# A nanobody against putative lipoate-protein ligase A

The target is putative lipoate-protein ligase A: MPPDPLELTLATVHENLALDEAILVDADERDGPPVLRFWEQPDFAVVLGSSRRLADELDVGRCREDGVAVARRTSGGGTVVIGPGALNVTVVLAMDSAPELVTVDGTQAYVLGRIAESLRHVAPAVEVKGSGDLTIAGRKFSGSAQRRLRRRLLVHATILYDFPIARITRYLRTPGRQPDYRGGRTHEEFLMNLPVRRRILTESIRSAWSHSTLLTTTSDVPQDLLETLRVEKFSNRSWIERL

The starting nanobody, numbered sequentially along its chain, is: EVQLQASGGGLVQAGGSLRLSCAASGRTISIYRTAWFRQAPGKEREFVTAISWRSGRTSYTDSVKGRFTISRDNAKNTVYLEMNSLKPEDTAVYYCATESILFLRYGDDPDDYRYWGQGTQVTVSS

The predicted pose of the binder on its target:
Amino acid sequence: MPPDPLELTLATVHENLALDEAILVDADERDGPPVLRFWEQPDFAVVLGSSRRLADELDVGRCREDGVAVARRTSGGGTVVIGPGALNVTVVLAMDSAPELVTVDGTQAYVLGRIAESLRHVAPAVEVKGSGDLTIAGRKFSGSAQRRLRRRLLVHATILYDFPIARITRYLRTPGRQPDYRGGRTHEEFLMNLPVRRRILTESIRSAWSHSTLLTTTSDVPQDLLETLRVEKFSNRSWIERL
Amino acid sequence: EVQLQASGGGLVQAGGSLRLSCAASGRTISIYRTAWFRQAPGKEREFVTAISWRSGRTSYTDSVKGRFTISRDNAKNTVYLEMNSLKPEDTAVYYCATESILFLRYGDDPDDYRYWGQGTQVTVSS
């Protein structure tokens, strides 16, 4: 029986990032099936890209003032704010399941292209721009990043659908590296919410992989890997603040 | 925390066989990958073979492929190295080492491993 998409959000951003990594490592180790996961943090958090310098990316004082957690993911790319109204989507695929997946750029085009095509059924103007951004009329509602192991890869995206964009301006400094199409716009001029209800959003993204042998859900969350990752890495200040 | 005990070394004539054991103790060994390294006198420690406790997937350095076989017995928490068709150049101290699959890249560098057993001497006479 093919499993359904995993809709699972754990209590903390650190646990949710650890779960993504645990799923990826388990799939790589066991030649596991593809995975589609949806999660949405119930409170606001800042997630640093793996190589981003904390002091360059965020206003620590404002994060502390508002009780906003800071975490670091293992994928590259920029720093994001997540929380209510921002859907996180994780796709884990075998690298040998399509020829596009052997490169970073091919993977980006493959995964985001399929998501964009499905979203066009409810929002016809959706385009892929930059390095894996989803946009309408040049305004970004989603960014993505990937992490690659030997046989499996993970692409994850944050999709804004009812997010208070001012929180991004409050917690994040202006990014030093920007896509050309941004044109120097402020966060509030550049970013937008996709005006689609959450349920429609998840149904549309699920349909991008419907009738595909590439996407399955497992009820067997790899608890041993998750707990080790949570304790030794994602909740650990030495990882979060390493730059 | 994991503790390792390597054993089974000895003296053998070229063409002979030996079986090394690496007994592991500690919690959550199932998330680890165990490797054998060897160090000949005057040389650096080099990768020989590895096995994942979780998947059973193996890898071998080219010079031992077809002659050495790594296996695991999860019930005994022990990894075995069957060494056949031994050559004088296989003479070395053999070490088992282990690290969590969460923290290894591909696991052929000694610096990737936190936990090491005591070495066991293998001597192959001509």

All structures and binding effects described here are computational predictions rather than measurements.

## CDR2 and the target's acidic patch

The first step, T28V+R54H+F103I, scores below the starting design. The binder's Arg54, in CDR2, forms salt bridges with target Asp26 and Asp224. Histidine, shorter and mostly neutral, hydrogen-bonds to Asp26 but makes neither bridge. Binder positions 28 and 103 have little contact before or after, so the lost charge pairing is the likeliest cause.

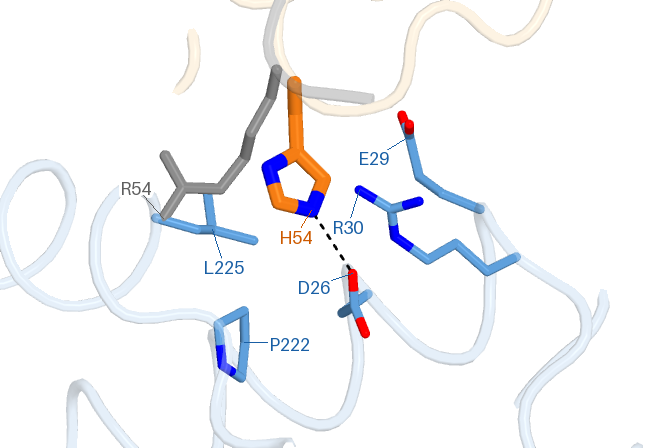
R54H beside target Asp26, Glu29, Arg30 and Leu225, with the old side chain gray, the new one orange and target residues blue. Each close-up shows one of several predicted models, with close polar atoms joined by dashes; the discussion ignores those that don't recur across predictions.

T28R+R57N+F103Y, also made on the starting design, is strongly disfavored by the calculation. No reliable pose emerges. The original CDR2 Arg57 hydrogen-bonds to the backbone of target Glu29 and pairs with target Asp31. Asparagine lacks the charge for that pairing, though the other substitutions may share the blame.

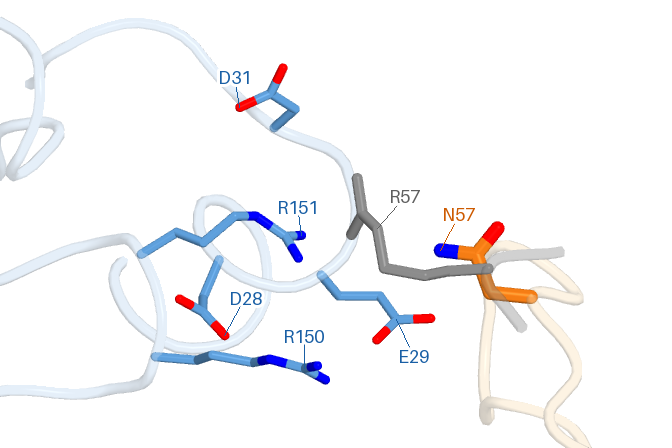
R57N with target Glu29, Asp31 and Arg151.

R54H+L102E is expected to hurt binding. Histidine again gives up both salt bridges. In CDR3, Leu102 rests on target Val25, Leu225, Thr228 and Leu229, a largely hydrophobic patch formed by helices. Glutamate leaves this patch and contacts target Lys233, close to the like charge of Glu232. Either loss could explain the result.

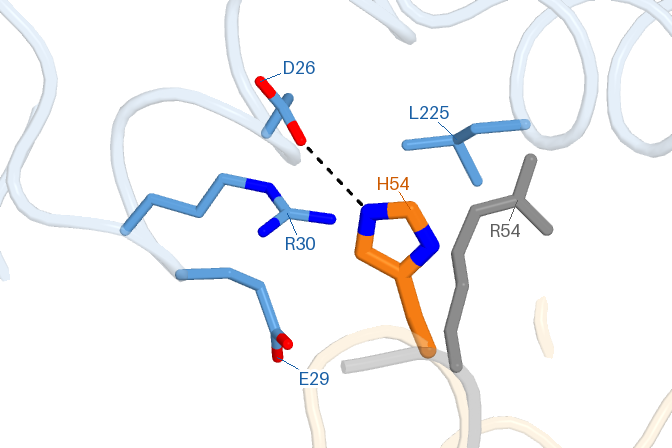
R54H with target Asp26, Glu29, Arg30 and Leu225.

With S52P+R57P, the design scores far below the start. Binder Ser52 and Arg57 both hydrogen-bond to target Glu29, which proline cannot do, and its ring may also distort CDR2. The variant has no dependable pose in which to check this.

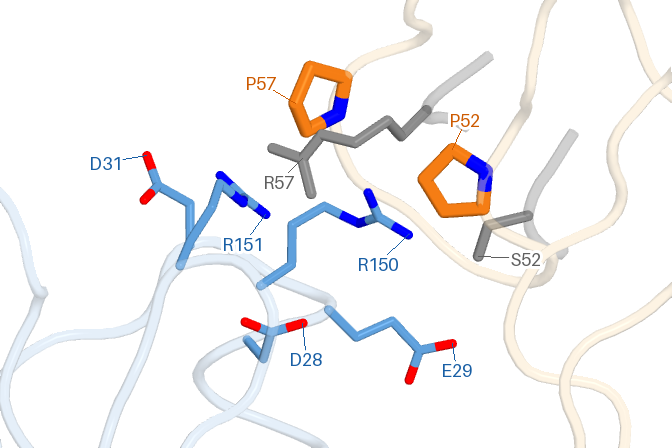
S52P+R57P near target Glu29, Asp31 and Arg151.

## Around target Glu29 and Arg150

The calculation favors S52I+Y106E, which becomes the best design so far. Binder Ile52 packs against target Glu29 where serine made a hydrogen bond, and binder Tyr32 now supplies a hydrogen bond to that glutamate. In CDR3, Tyr106 lay against target Arg150, whereas Glu106 only grazes Arg148, Leu149 and Arg150. An acid plausibly suits this basic stretch, and binder Leu104 also gains a backbone hydrogen bond to target Arg147. The two substitutions cannot be credited separately.

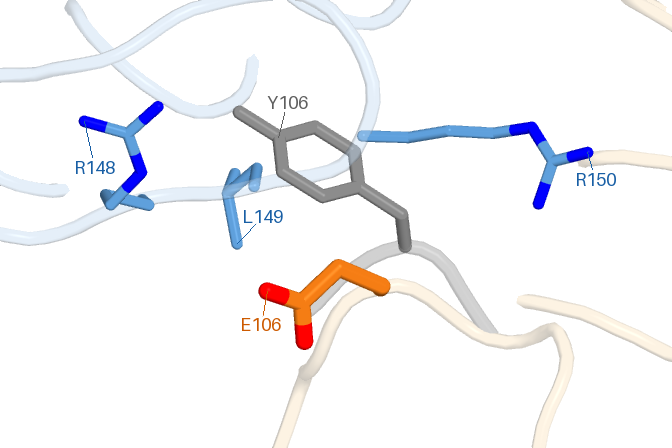
Y106E beside target Arg148, Leu149 and Arg150.

Y32W+G107I, made on this new design, is expected to hurt considerably. Tyr32 in CDR1 touches target Val25 and hydrogen-bonds to Glu29, but the bulkier tryptophan keeps neither contact. Binder Ile107 loses glycine's marginal contact with target Arg150. The pose shifts and binder Ile101 leaves target Val25 and Leu225, suggesting that the larger side chains disturb the overall fit.

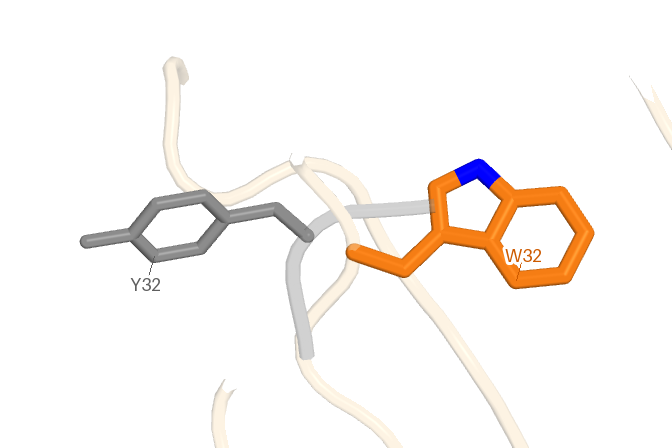
Y32W, with no target residue near enough to be drawn.

T58Y+D108E scores about level with the best design so far and is not kept. Binder Thr58 only brushes target Arg151, and tyrosine finds no lasting partner. At binder position 108, either acid just skims target Arg150. Such peripheral contacts appear to matter little here.

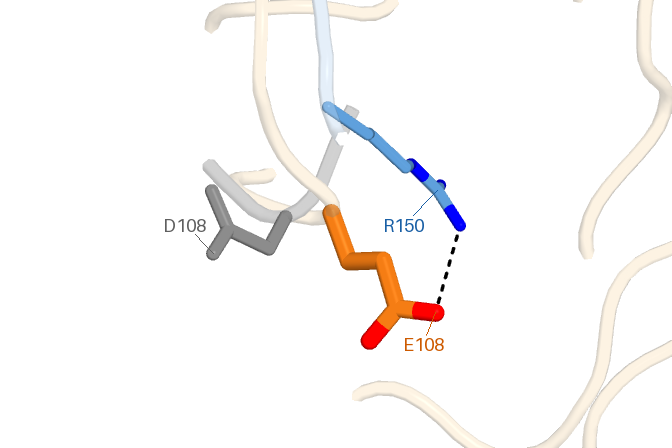
D108E near target Arg150.

## CDR3 and the hydrophobic patch

The next step, R54K+L104W, is heavily disfavored by the calculation. It yields no trustworthy pose. Binder Arg54 has been bridging target Asp26, Glu29 and Asp224, and lysine, though still positive, lacks the broad guanidinium group suited to several partners. Binder Leu104 sits against target Val25 with its backbone bonded to Arg147, where tryptophan may be too large.

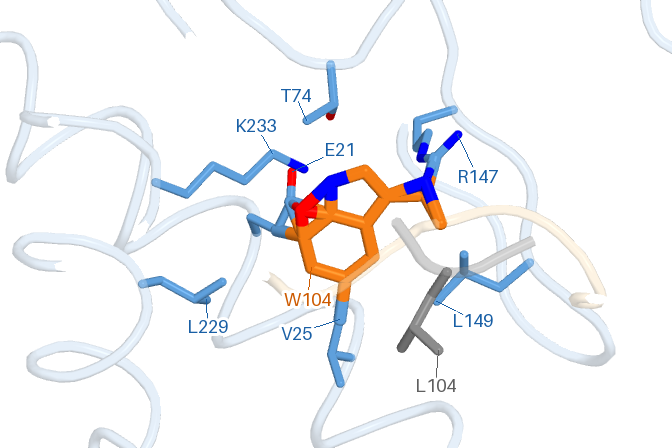
L104W among target residues including Val25, Arg147, Leu149 and Leu229.

I101L+D112S scores above the best design so far and replaces it. Binder Ile101 contacts target Val25, Leu225 and Leu229, and leucine keeps these while adding Thr228. Branching one carbon farther from the backbone may let it cover the patch better. Binder Ser112 lightly touches target Arg150, where aspartate had no stable contact, and binder Ile29 gains contact with target Glu232. The improved packing is a plausible explanation, although it is not isolated.

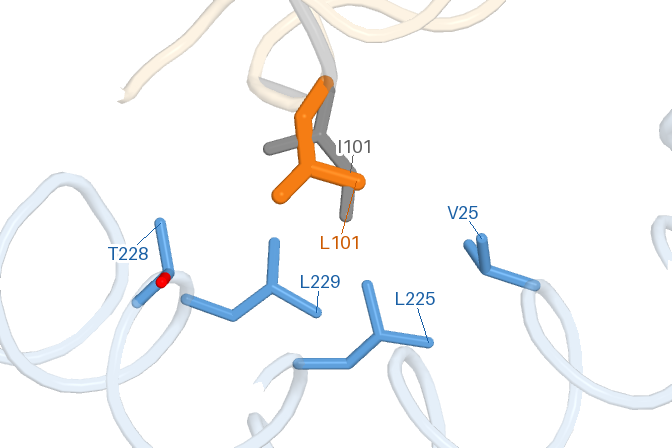
I101L against target Val25, Leu225, Thr228 and Leu229.

A large drop in predicted binding follows I52K+L101K, so the pair is expected to hurt. Both lysines find salt bridges: binder Lys52 with target Asp28, and Lys101 with target Glu29. However, Lys52 gives up isoleucine's packing on Glu29 and approaches the positive target Arg151, while Lys101 loses target Thr228 and Leu229. The pose also moves. The new ion pairs apparently cannot repay the lost nonpolar fit.

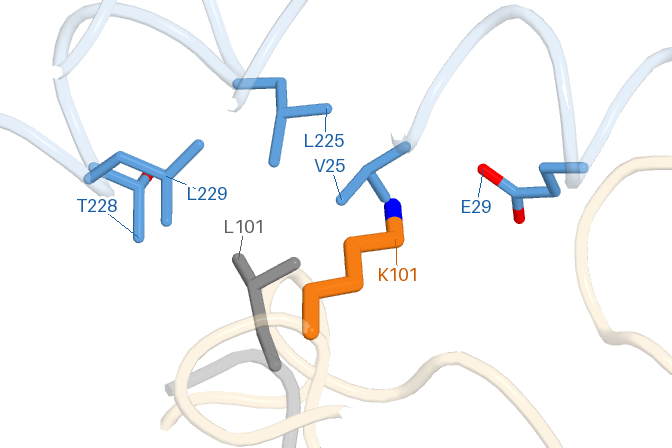
L101K with target Val25, Glu29, Leu225, Thr228 and Leu229.

## CDR3 along target Arg147 to Arg150

G107D+D108T+D109G is expected to help and is carried forward. Binder position 107 keeps its backbone hydrogen bond to target Arg150. Position 108, which by now forms a salt bridge with that arginine, trades it for packing by threonine. Position 109 makes no persistent contact either way. These contacts do not readily explain the gain, which might come from a change in the loop's preferred shape.

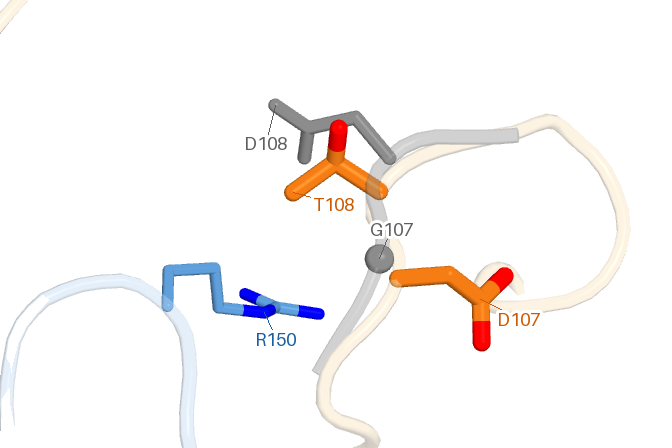
G107D+D108T beside target Arg150.

I52Y+R105P scores far below this new best design. Binder Tyr52 still packs on target Glu29, but neighboring Ser55 loses its hydrogen bond to that residue, perhaps through crowding. Binder Arg105 has a backbone hydrogen bond to target Arg150. Proline, which has no amide hydrogen and restricts the backbone, loses the bond and merely brushes target Leu149.

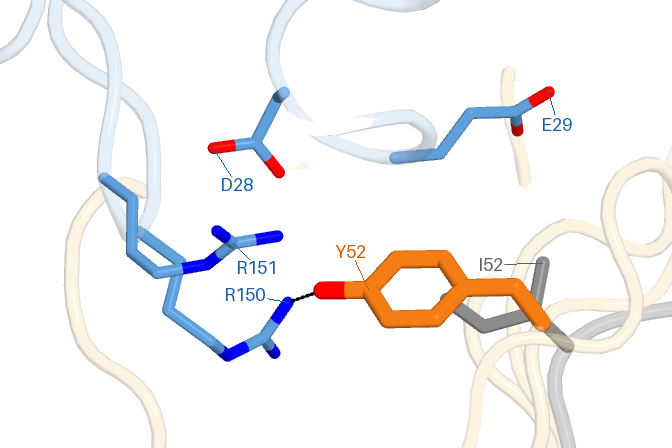
I52Y near target Asp28, Glu29, Arg150 and Arg151.

The calculation strongly disfavors L101A+L104F. Both binder leucines press on target Val25, with Leu101 extending across the hydrophobic patch. Alanine is probably too small to cover that surface, and phenylalanine may fit poorly at 104, but no credible pose is available to tell.

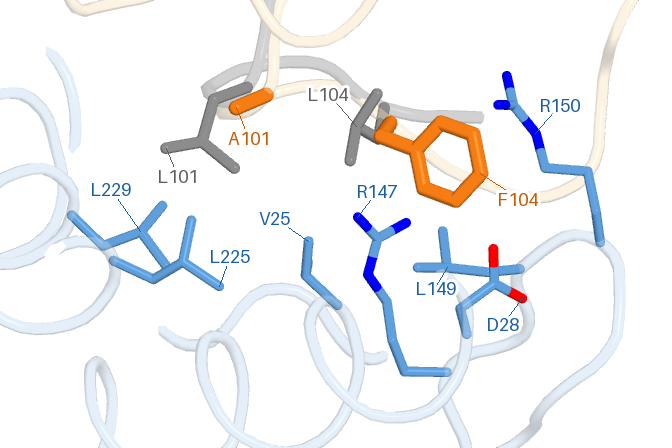
L101A+L104F on the earlier pose, with target Val25, Arg147, Leu149, Leu225 and Leu229.

L101V+L104R+S112R is expected to hurt badly. Again the complex has no reliable pose. Valine shortens the binder's reach over the patch, while arginines at 104 and 112 add positive charge where the previous residues lay near target Arg147 and Arg150. Poorer packing and repulsion may both contribute.

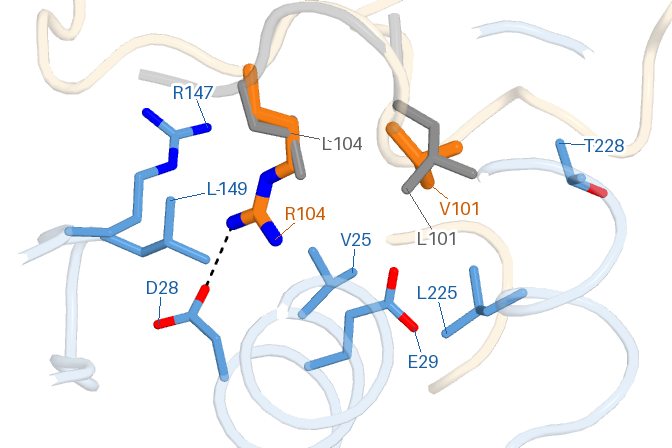
L101V+L104R with target Val25, Arg147, Leu149 and Leu225.

## The whole interface

The best design overall carries S52I+I101L+Y106E+G107D+D108T+D109G+D112S. It scores far above the start and has a confidently predicted interface.

Its sequence is: EVQLQASGGGLVQAGGSLRLSCAASGRTISIYRTAWFRQAPGKEREFVTAIIWRSGRTSYTDSVKGRFTISRDNAKNTVYLEMNSLKPEDTAVYYCATESLLFLREDTGPDSYRYWGQGTQVTVSS

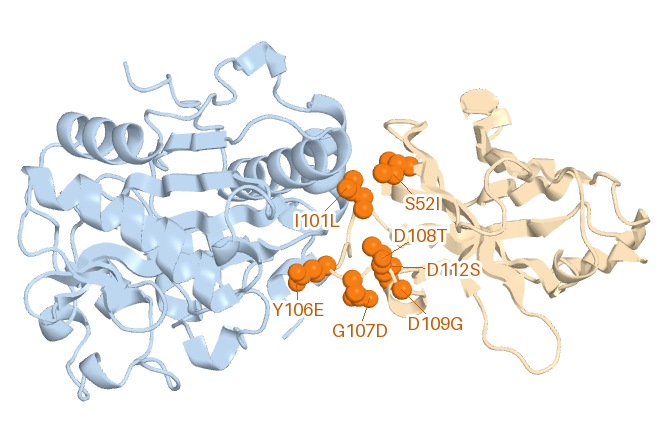
The final complex, with the target pale blue, the binder pale orange and side chains that differ from the start as orange spheres.

The predictions favor a binder that meets three neighboring surfaces, although every step combines substitutions, so individual preferences remain inferences.

On the target's acidic patch, they favor binder Arg54, pairing with Asp26, Glu29 and Asp224, and Arg57, pairing with Asp31. Binder Ile52 packs against target Glu29 while Ser55 hydrogen-bonds to it.

On the hydrophobic patch, they favor medium-sized aliphatic side chains. Binder Leu101 covers target Val25, Leu225, Thr228 and Leu229. Binder Leu104 and the aromatic Tyr32 also contact Val25, and Leu102 now lies against target Glu232 and Lys233.

Along the target's basic stretch, they favor a CDR3 with backbone hydrogen bonds from position 104 to Arg147 and from 105 and 107 to Arg150. Acidic side chains complete the match, binder Glu99 pairing with target Arg150 and Glu106 with Arg148.

The changes to avoid, all found in disfavored variants, are replacement of binder Arg54 or Arg57, smaller or charged residues at 101, an acid at 102, aromatic or basic residues at 104, tryptophan at 32, lysine or tyrosine at 52, and proline at 52, 57 or 105.